# Nanobody replacements at the surface of FhuF

The target is the ferric iron reductase protein FhuF from Paenibacillus, and the binder is a nanobody (VHH) of 121 residues. All structures and binding effects described here are computed, not measured in a laboratory.

Target sequence: MDTAYYENQFFVVLEDQPGTLFGASLSCLSRRQGASAFIQTYAPLLKALEPDVAAAYFASWFGGVCAAFQYSLWHDSFIPDFSLDNMEVQIYDSGRRIALAFRMKEWRGEPLTWPNRNDRSKEAMIQFYGQQVKPLLESLAGTVSISSGILWATMITRMHYAMDRWYKEAHSEESLVRLKQDMDTLLHGLDPALFGRSRSPFDIRFRMMENPRVPGEQMRIKPVCCLAYKTDTDHGYCYTCPRLTEAEREEKVQRIKMEAGHG

Starting design: EVQLVESGGRLVRTGGSLRLSCAASGFTSPIILMGWFRQAPGKEREVVAAINVVGGFPWHADFVKGRFTISRDNAKNTVYLQMNSLKPEDTAVYYCAAVTVDSDGNGDIYWGQGTQVTVSS

Predicted complex (target, then binder):
Amino acid sequence: MDTAYYENQFFVVLEDQPGTLFGASLSCLSRRQGASAFIQTYAPLLKALEPDVAAAYFASWFGGVCAAFQYSLWHDSFIPDFSLDNMEVQIYDSGRRIALAFRMKEWRGEPLTWPNRNDRSKEAMIQFYGQQVKPLLESLAGTVSISSGILWATMITRMHYAMDRWYKEAHSEESLVRLKQDMDTLLHGLDPALFGRSRSPFDIRFRMMENPRVPGEQMRIKPVCCLAYKTDTDHGYCYTCPRLTEAEREEKVQRIKMEAGHG
Amino acid sequence: EVQLVESGGRLVRTGGSLRLSCAASGFTSPIILMGWFRQAPGKEREVVAAINVVGGFPWHADFVKGRFTISRDNAKNTVYLQMNSLKPEDTAVYYCAAVTVDSDGNGDIYWGQGTQVTVSS
Repeated sequence: MDTAYYENQFFVVLEDQPGTLFGASLSCLSRRQGASAFIQTYAPLLKALEPDVAAAYFASWFGGVCAAFQYSLWHDSFIPDFSLDNMEVQIYDSGRRIALAFRMKEWRGEPLTWPNRNDRSKEAMIQFYGQQVKPLLESLAGTVSISSGILWATMITRMHYAMDRWYKEAHSEESLVRLKQDMDTLLHGLDPALFGRSRSPFDIRFRMMENPRVPGEQMRIKPVCCLAYKTDTDHGYCYTCPRLTEAEREEKVQRIKMEAGHG
Repeated sequence: EVQLVESGGRLVRTGGSLRLSCAASGFTSPIILMGWFRQAPGKEREVVAAINVVGGFPWHADFVKGRFTISRDNAKNTVYLQMNSLKPEDTAVYYCAAVTVDSDGNGDIYWGQGTQVTVSS
């Protein structure tokens, strides 16, 4: 595995993150006592006005872990052990912000080989999302009294940005075939009951907008609010927030264009 | 006046034990986290162990698990680090730290002056 790529793109690390203030195994977060301790530590550091903000921020960062899982399947032909007992979240001060890293206790797993590659990849997704991710998100959602659907949507929005990048970066026809197959399985091939939902949380139709910083480029409007407006910061609503009216979004877009000199 | 006062650092032999203590006083904002950090010469400061104050939920870095134990005495507002099976690589200045949160939700980190632990071979 390319350690720098996993750290930079997915926040997955093999050693303790410099600046770490506190950590917890993800198996501890799947239980109320551990989830409560994590939220009570993380929320104040974020300047969160409500505890649900910390859960939403966690889900956004954890989207990196889920992207790492998918990347390992299609790119590295490897099924990593991303069980909750093998992962530890670390809250760290990056110097710019309070951030999360996900430390693997051990990098281990199984090779993903032909001819059964696609069946094994689907089985791996079923085990990871159904047995590891679902109970984790349900524990955090229950701890802060919000819908787990909000956490799923937040996490998956992060993953979609990674997937868009992978389609641009796939180097060979063979790797592109694996990528397309795995994404089709993830987006369309998993029973919603696996996620504890009536509809697959990956079944999202994103509203699109023009990227105000890069003319001609499209970007996604988030399917749920990231809750950043509920921090004691200047953040407010982001311009991709689904809660904005079109007038409010246009005002923010014009401000960004003025700052960037796009006019 | 905010103070974190460490004690207990000294010279010990490989395989020995040591107990560090840190007393917190003068804090007007709630403490949410207390912990121990260390810095060896030429290295960056690194977390050793931390404890969430509200739930009493401890956490230890992997390199000290099974050897070091963090604990807290709520009545005395004191945190301890029991250090067993000491190795020469544990030689460092050990700092107590406390994280507070104010009424505006801002987190601040306070540091003690440090106590030297030296493990001889």

The site on FhuF combines strand residues, including L21, F22 and E88, with a helical face around A37, T41 and P44, bordered by loops. Numbering runs sequentially along each chain and follows no antibody scheme. Each round makes replacements in the working design, the best variant so far, and is compared with it.

## Round 1: I to F at position 32 and A to I at position 50

This pair is predicted to hurt binding badly and is not kept. In the working design, I32 in CDR1 rests against target P44, while A50 in CDR2 just grazes target L21 and F22. The variant cannot be placed reliably on the target. Both replacements add bulk, so crowding is plausible, but either could be responsible.

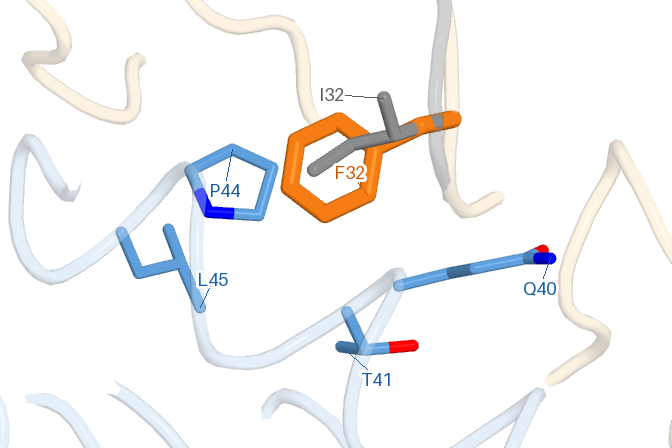
I to F at position 32 near target Q40, T41, P44 and L45, with the old side chain gray, the new one orange and target residues blue. The close-ups each come from a single predicted structure, whose polar contacts are dashed; some don't hold up in repeat predictions, and the text doesn't count them.

## Round 2: L to V at position 33 and D to S at position 104

The predicted effect on binding is detrimental, and the working design stands. Binder L33 touches target F22 and T41, whereas the shorter valine reaches only T41. In CDR3, serine removes a negative charge close to target D232 and brushes target L49. That should ease repulsion, so the lost F22 contact is the likelier cost, though the round does not separate the two.

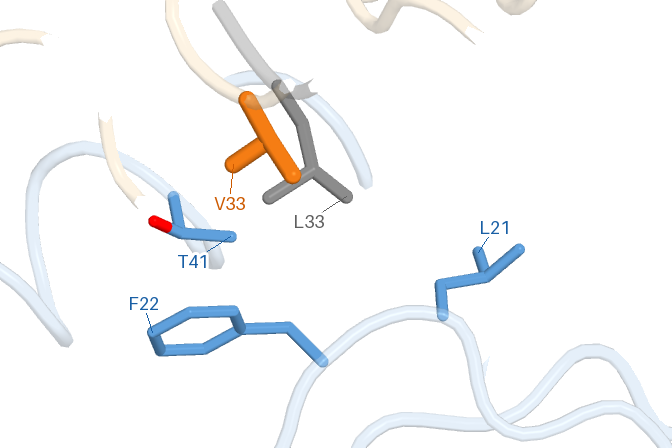
L to V at position 33, with target L21, F22 and T41.

## Round 3: V to T at position 54 and W to L at position 59

Compared with the working design, these replacements produce much looser modelled binding and are dropped. Binder V54 lies against target Q40. Binder W59 covers target T20, F22, G23 and E88 and hydrogen-bonds to E88. No dependable arrangement emerges for the variant. Leucine lacks both the broad ring and the donor NH of tryptophan, which may explain part of the loss.

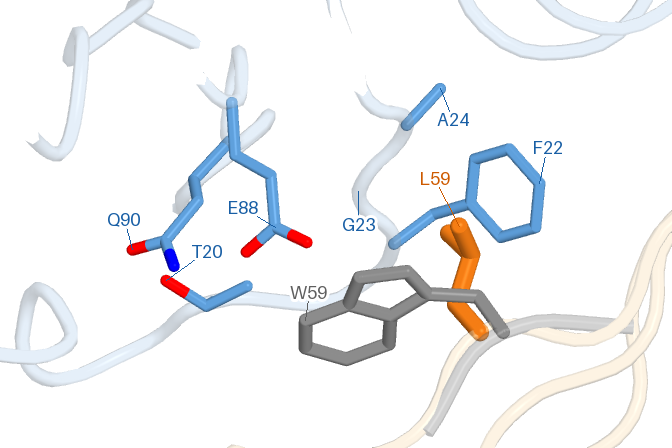
W to L at position 59, overlaid on the earlier pose, with target T20, F22, G23 and E88.

## Round 4: N to Y at position 52 and W to H at position 59

In silico, affinity declines steeply, so neither replacement stays. Binder N52 sits against target F22 and hydrogen-bonds to target T41. Tyrosine may be too large for that space, and histidine offers the target strand less surface than W59. The variant's placement is too uncertain to check either idea.

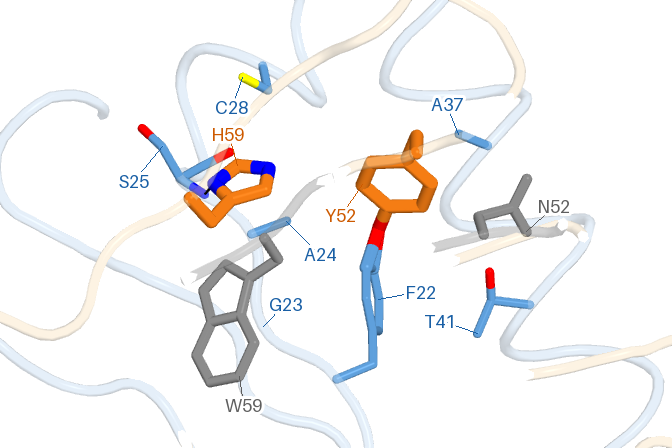
W to H at position 59 and N to Y at position 52, with target F22, G23, A37 and T41.

## Round 5: N to D at position 52

Following this replacement, the complex shows severely impaired predicted binding, and N52 is retained. The variant has no trustworthy bound structure. Aspartate nearly matches asparagine in shape, but it is charged and its side chain cannot donate a hydrogen bond. The space between target F22 and T41 therefore seems to suit a neutral amide.

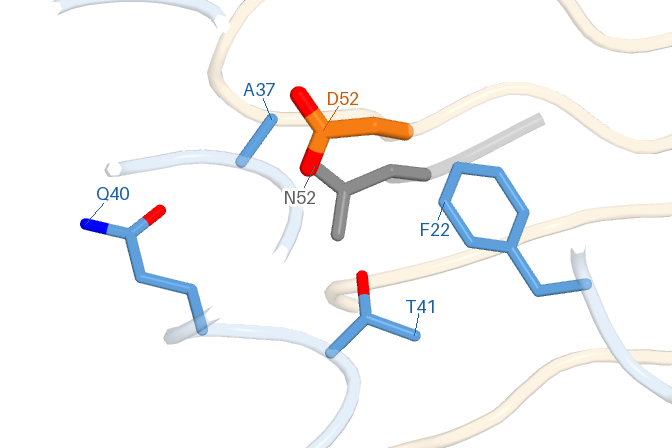
N to D at position 52, with target F22, A37, Q40 and T41.

## Round 6: F to R at position 57 and N to L at position 106

In the predictions, this combination seems to hurt binding greatly, and it is set aside. Binder F57 lies on target C28, G34 and A37, and binder N106 meets target K47. The new contacts cannot be established. A patch of small, largely nonpolar residues is probably a poor home for arginine, although leucine beside the charged K47 may also contribute.

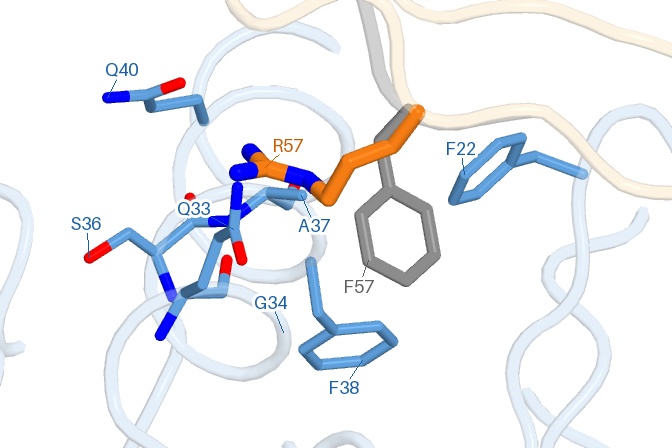
F to R at position 57, overlaid on the earlier pose, with target F22, Q33, G34 and A37.

## Round 7: S to G at position 29 and F to Y at position 57

The computed effect on binding is favorable, and both replacements enter the working design. Binder Y57 keeps the ring's contacts with target C28, G34 and A37, reaches Q33 and hydrogen-bonds to the G34 backbone. Binder I32 also gains contact with target T41. Position 29 has no lasting contact before or after, so tyrosine is the more visible explanation, but glycine could act through the shape of CDR1.

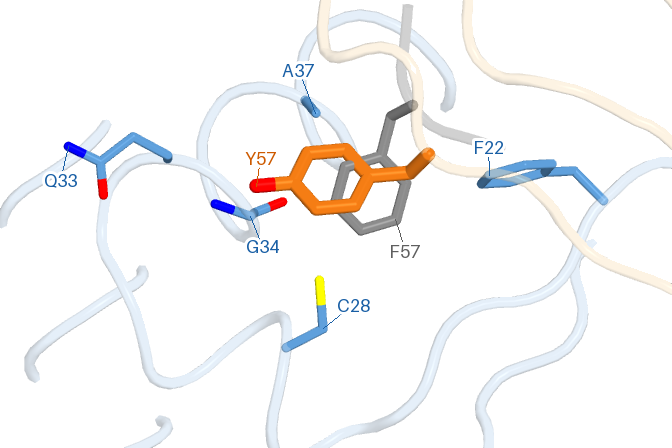
F to Y at position 57, with target C28, Q33, G34 and A37.

## Round 8: I to N at position 32 and V to T at position 54

Against the working design, this pair gives far looser predicted binding and is rejected. The binder shifts: N32 meets target F22 instead of T41 and P44, and T54 leaves target Q40 without finding a stable partner. Binder N52 also loses its contact with target F22, W59 with target T20, and D62 its backbone hydrogen bond to target D16. The original nonpolar side chains may help seat the binder on the helix.

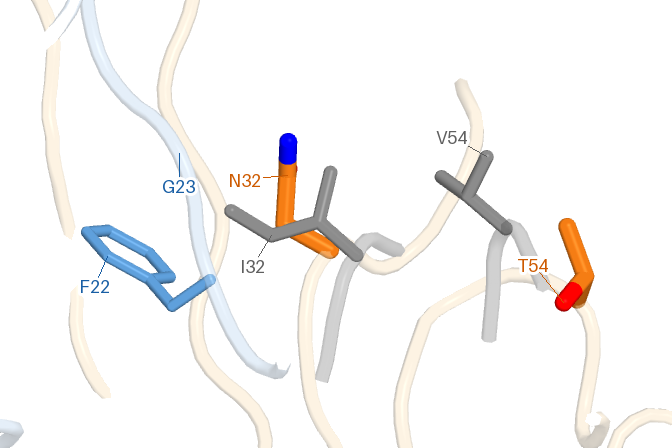
I to N at position 32 and V to T at position 54, with the old binder overlaid on the new pose beside target F22 and G23.

## Round 9: A to D at position 50

Computed affinity falls sharply, and A50 stays. Alanine makes only glancing contact with target L21 and F22, yet the aspartate variant finds no convincing fit. A larger, charged group is probably hard to bury beside those hydrophobic residues. Limited room would also be consistent with the isoleucine variant in round 1.

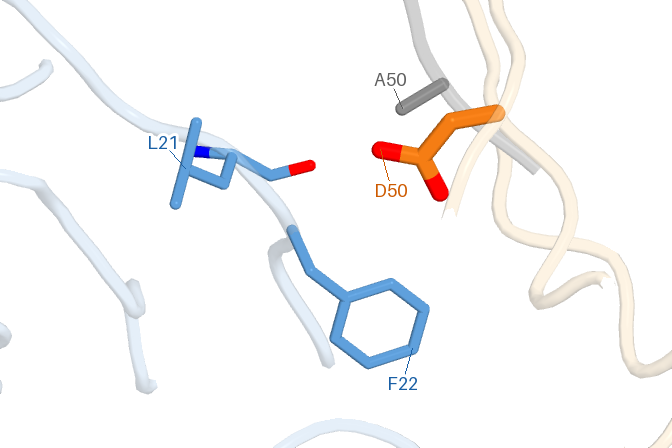
A to D at position 50, with target L21 and F22.

## Round 10: W to P at position 59

After this replacement, modelled binding is heavily impaired, so tryptophan remains. The variant's position on the target is unresolved. Proline cannot reproduce the ring's coverage of target T20, F22 and G23 or its hydrogen bond to E88. It may also distort the binder's backbone, so the loss need not reflect the missing ring alone.

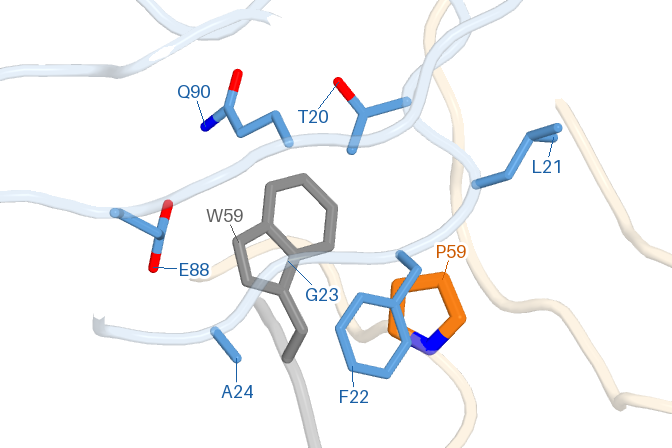
W to P at position 59, with target T20, F22, G23 and E88.

## Round 11: I to L at position 51 and G to D at position 105

These replacements are expected to hurt binding substantially and are not carried forward. Position 51 skims target F22 with either side chain. Position 105 trades light contact with target P44 and A48 for light contact with K47.

Elsewhere, binder I32 loses target T41, V54 loses target Q40, and N52 loses a hydrogen bond to the target A37 backbone. Binder D62 also ends up near the like-charged target E88. The cost appears to be spread across the interface and cannot be assigned to one replacement.

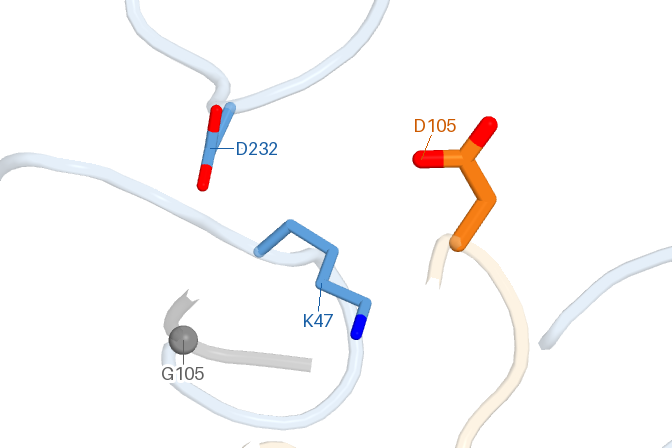
G to D at position 105, with the old binder overlaid on the new pose beside target K47 and D232.

## Round 12: G to E at position 55

The effect on predicted binding is favorable, and E55 joins the working design. Glycine only grazes target A37. Glutamate lies along target Q33, S36 and A37, hydrogen-bonds to S36 and Q40, and makes a backbone hydrogen bond with Q33. Nearby, binder Y57 gains contact with target F22 and A24. The gain belongs to this single replacement, probably because a long side chain with acceptor oxygens reaches polar helix residues that glycine cannot.

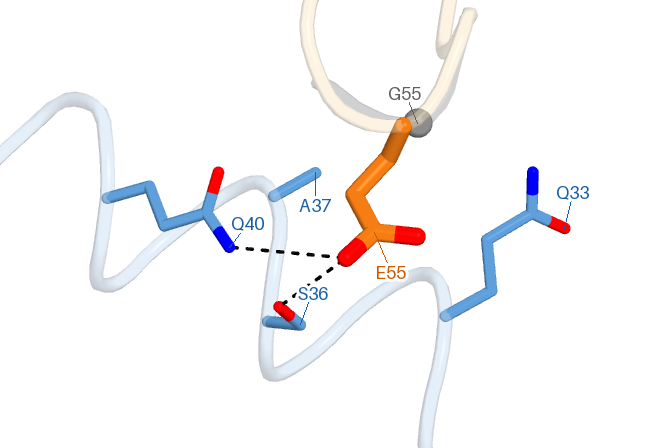
G to E at position 55, with target Q33, S36, A37 and Q40.

## Round 13: G to A at position 105 and I to A at position 109

The two alanines produce much looser computed binding than the working design and are discarded. Binder G105 only brushes target P44 and A48, as binder I109 does target L21, and the variant has no reliable placement. Such slight contacts do not explain the loss. A change in CDR3 conformation is one possibility.

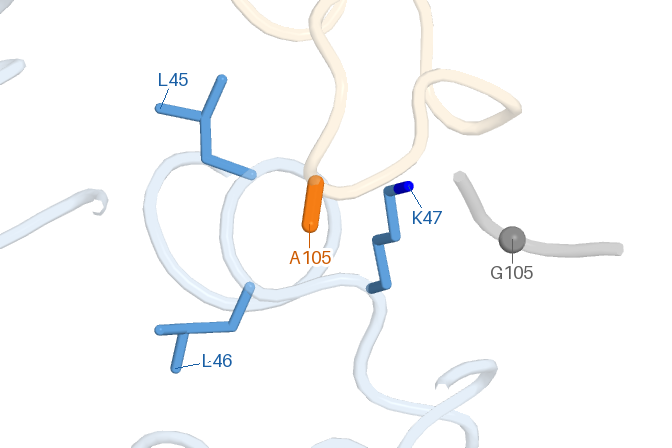
G to A at position 105, overlaid on the earlier pose, with target L45, L46 and K47.

## Round 14: Y to F at position 57 and D to R at position 104

In silico, affinity improves over the working design, and both replacements are kept. Binder R104 forms a salt bridge with target D232, where aspartate places two negative charges close together. Binder F57 retains contact with target F22, A24, C28, G34 and A37 and adds Q33.

Going into this round, Y57 no longer shows its hydrogen bond to target G34, so its hydroxyl may be dispensable. The charge reversal is the likelier source of the gain, but it is not tested alone.

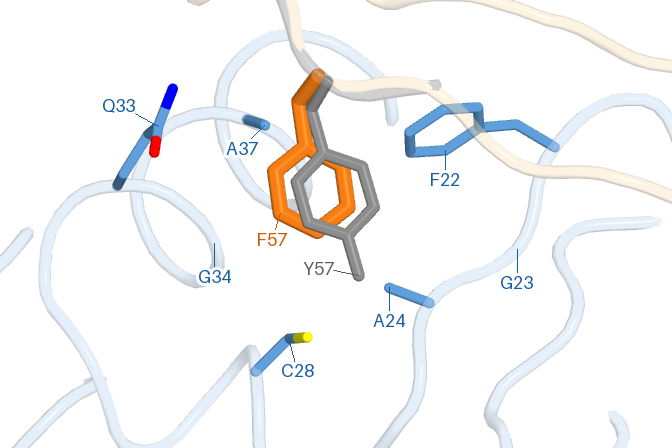
Y to F at position 57, with target F22, A24, C28, Q33, G34 and A37.

## Round 15: W to R at position 59 and G to A at position 105

With these replacements, the complex shows greatly impaired predicted binding, and the working design is unchanged. Arginine could in principle pair with target E88, but no credible bound structure supports that. Losing the tryptophan ring over target T20, F22 and G23 may be costly, as may restricting the binder's backbone at position 105.

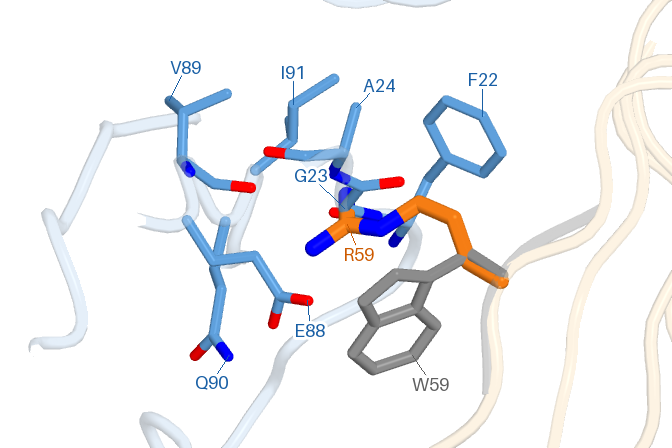
W to R at position 59, overlaid on the earlier pose, with target F22, G23, E88 and Q90.

## Round 16: W to G at position 59 and R to K at position 104

This pair is predicted to hurt binding severely and is not adopted. The variant's contacts are uncertain. Lysine preserves the positive charge that pairs with target D232, while glycine removes the whole side chain facing target F22 and E88. Position 59 is thus the more probable cause, in line with the earlier replacements there.

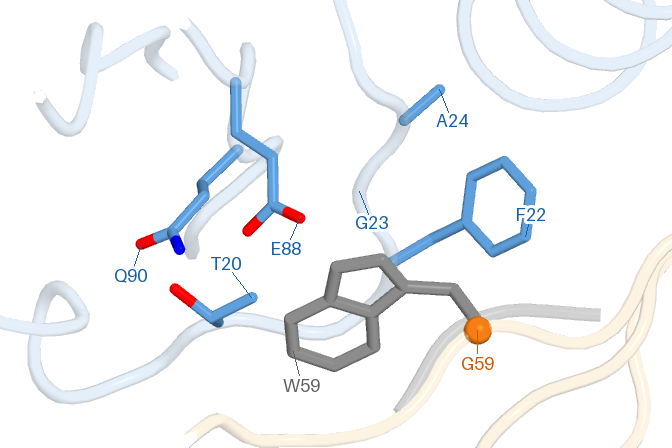
W to G at position 59, overlaid on the earlier pose, with target T20, F22, G23 and E88.

## The resulting design

The best design overall comes from round 14 and is predicted to bind far better than the start, with a confidently modelled interface. It carries S to G at position 29, G to E at position 55 and D to R at position 104. Position 57 is phenylalanine again.

Final sequence: EVQLVESGGRLVRTGGSLRLSCAASGFTGPIILMGWFRQAPGKEREVVAAINVVEGFPWHADFVKGRFTISRDNAKNTVYLQMNSLKPEDTAVYYCAAVTVDSRGNGDIYWGQGTQVTVSS

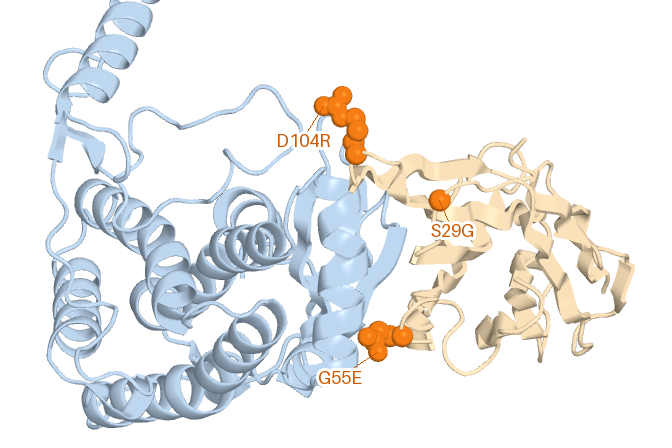
The whole final complex, with the target pale blue, the binder pale orange and side chains that differ from the start as orange spheres.

## What FhuF wants from a binder

The predictions favor an interface centered on CDR2. They favor tryptophan at 59 over target F22 and E88, phenylalanine or tyrosine at 57 against target G34 and A37, and a neutral asparagine at 52 bonded to target T41. Glutamate at 55 extends the interface to target S36 and Q40. In CDR3, arginine at 104 appears to suit target D232.

They disfavor aspartate at 50 or 52, beside target F22, and every tested variant lacking W59. Paired replacements give less direct support for keeping nonpolar side chains at 32, 33 and 54, keeping glycine at 105, and avoiding arginine at 57. Light contact does not make a position free to change: glutamate improves predicted binding at 55, facing polar helix residues, while aspartate greatly weakens it at 50, facing hydrophobic strand residues.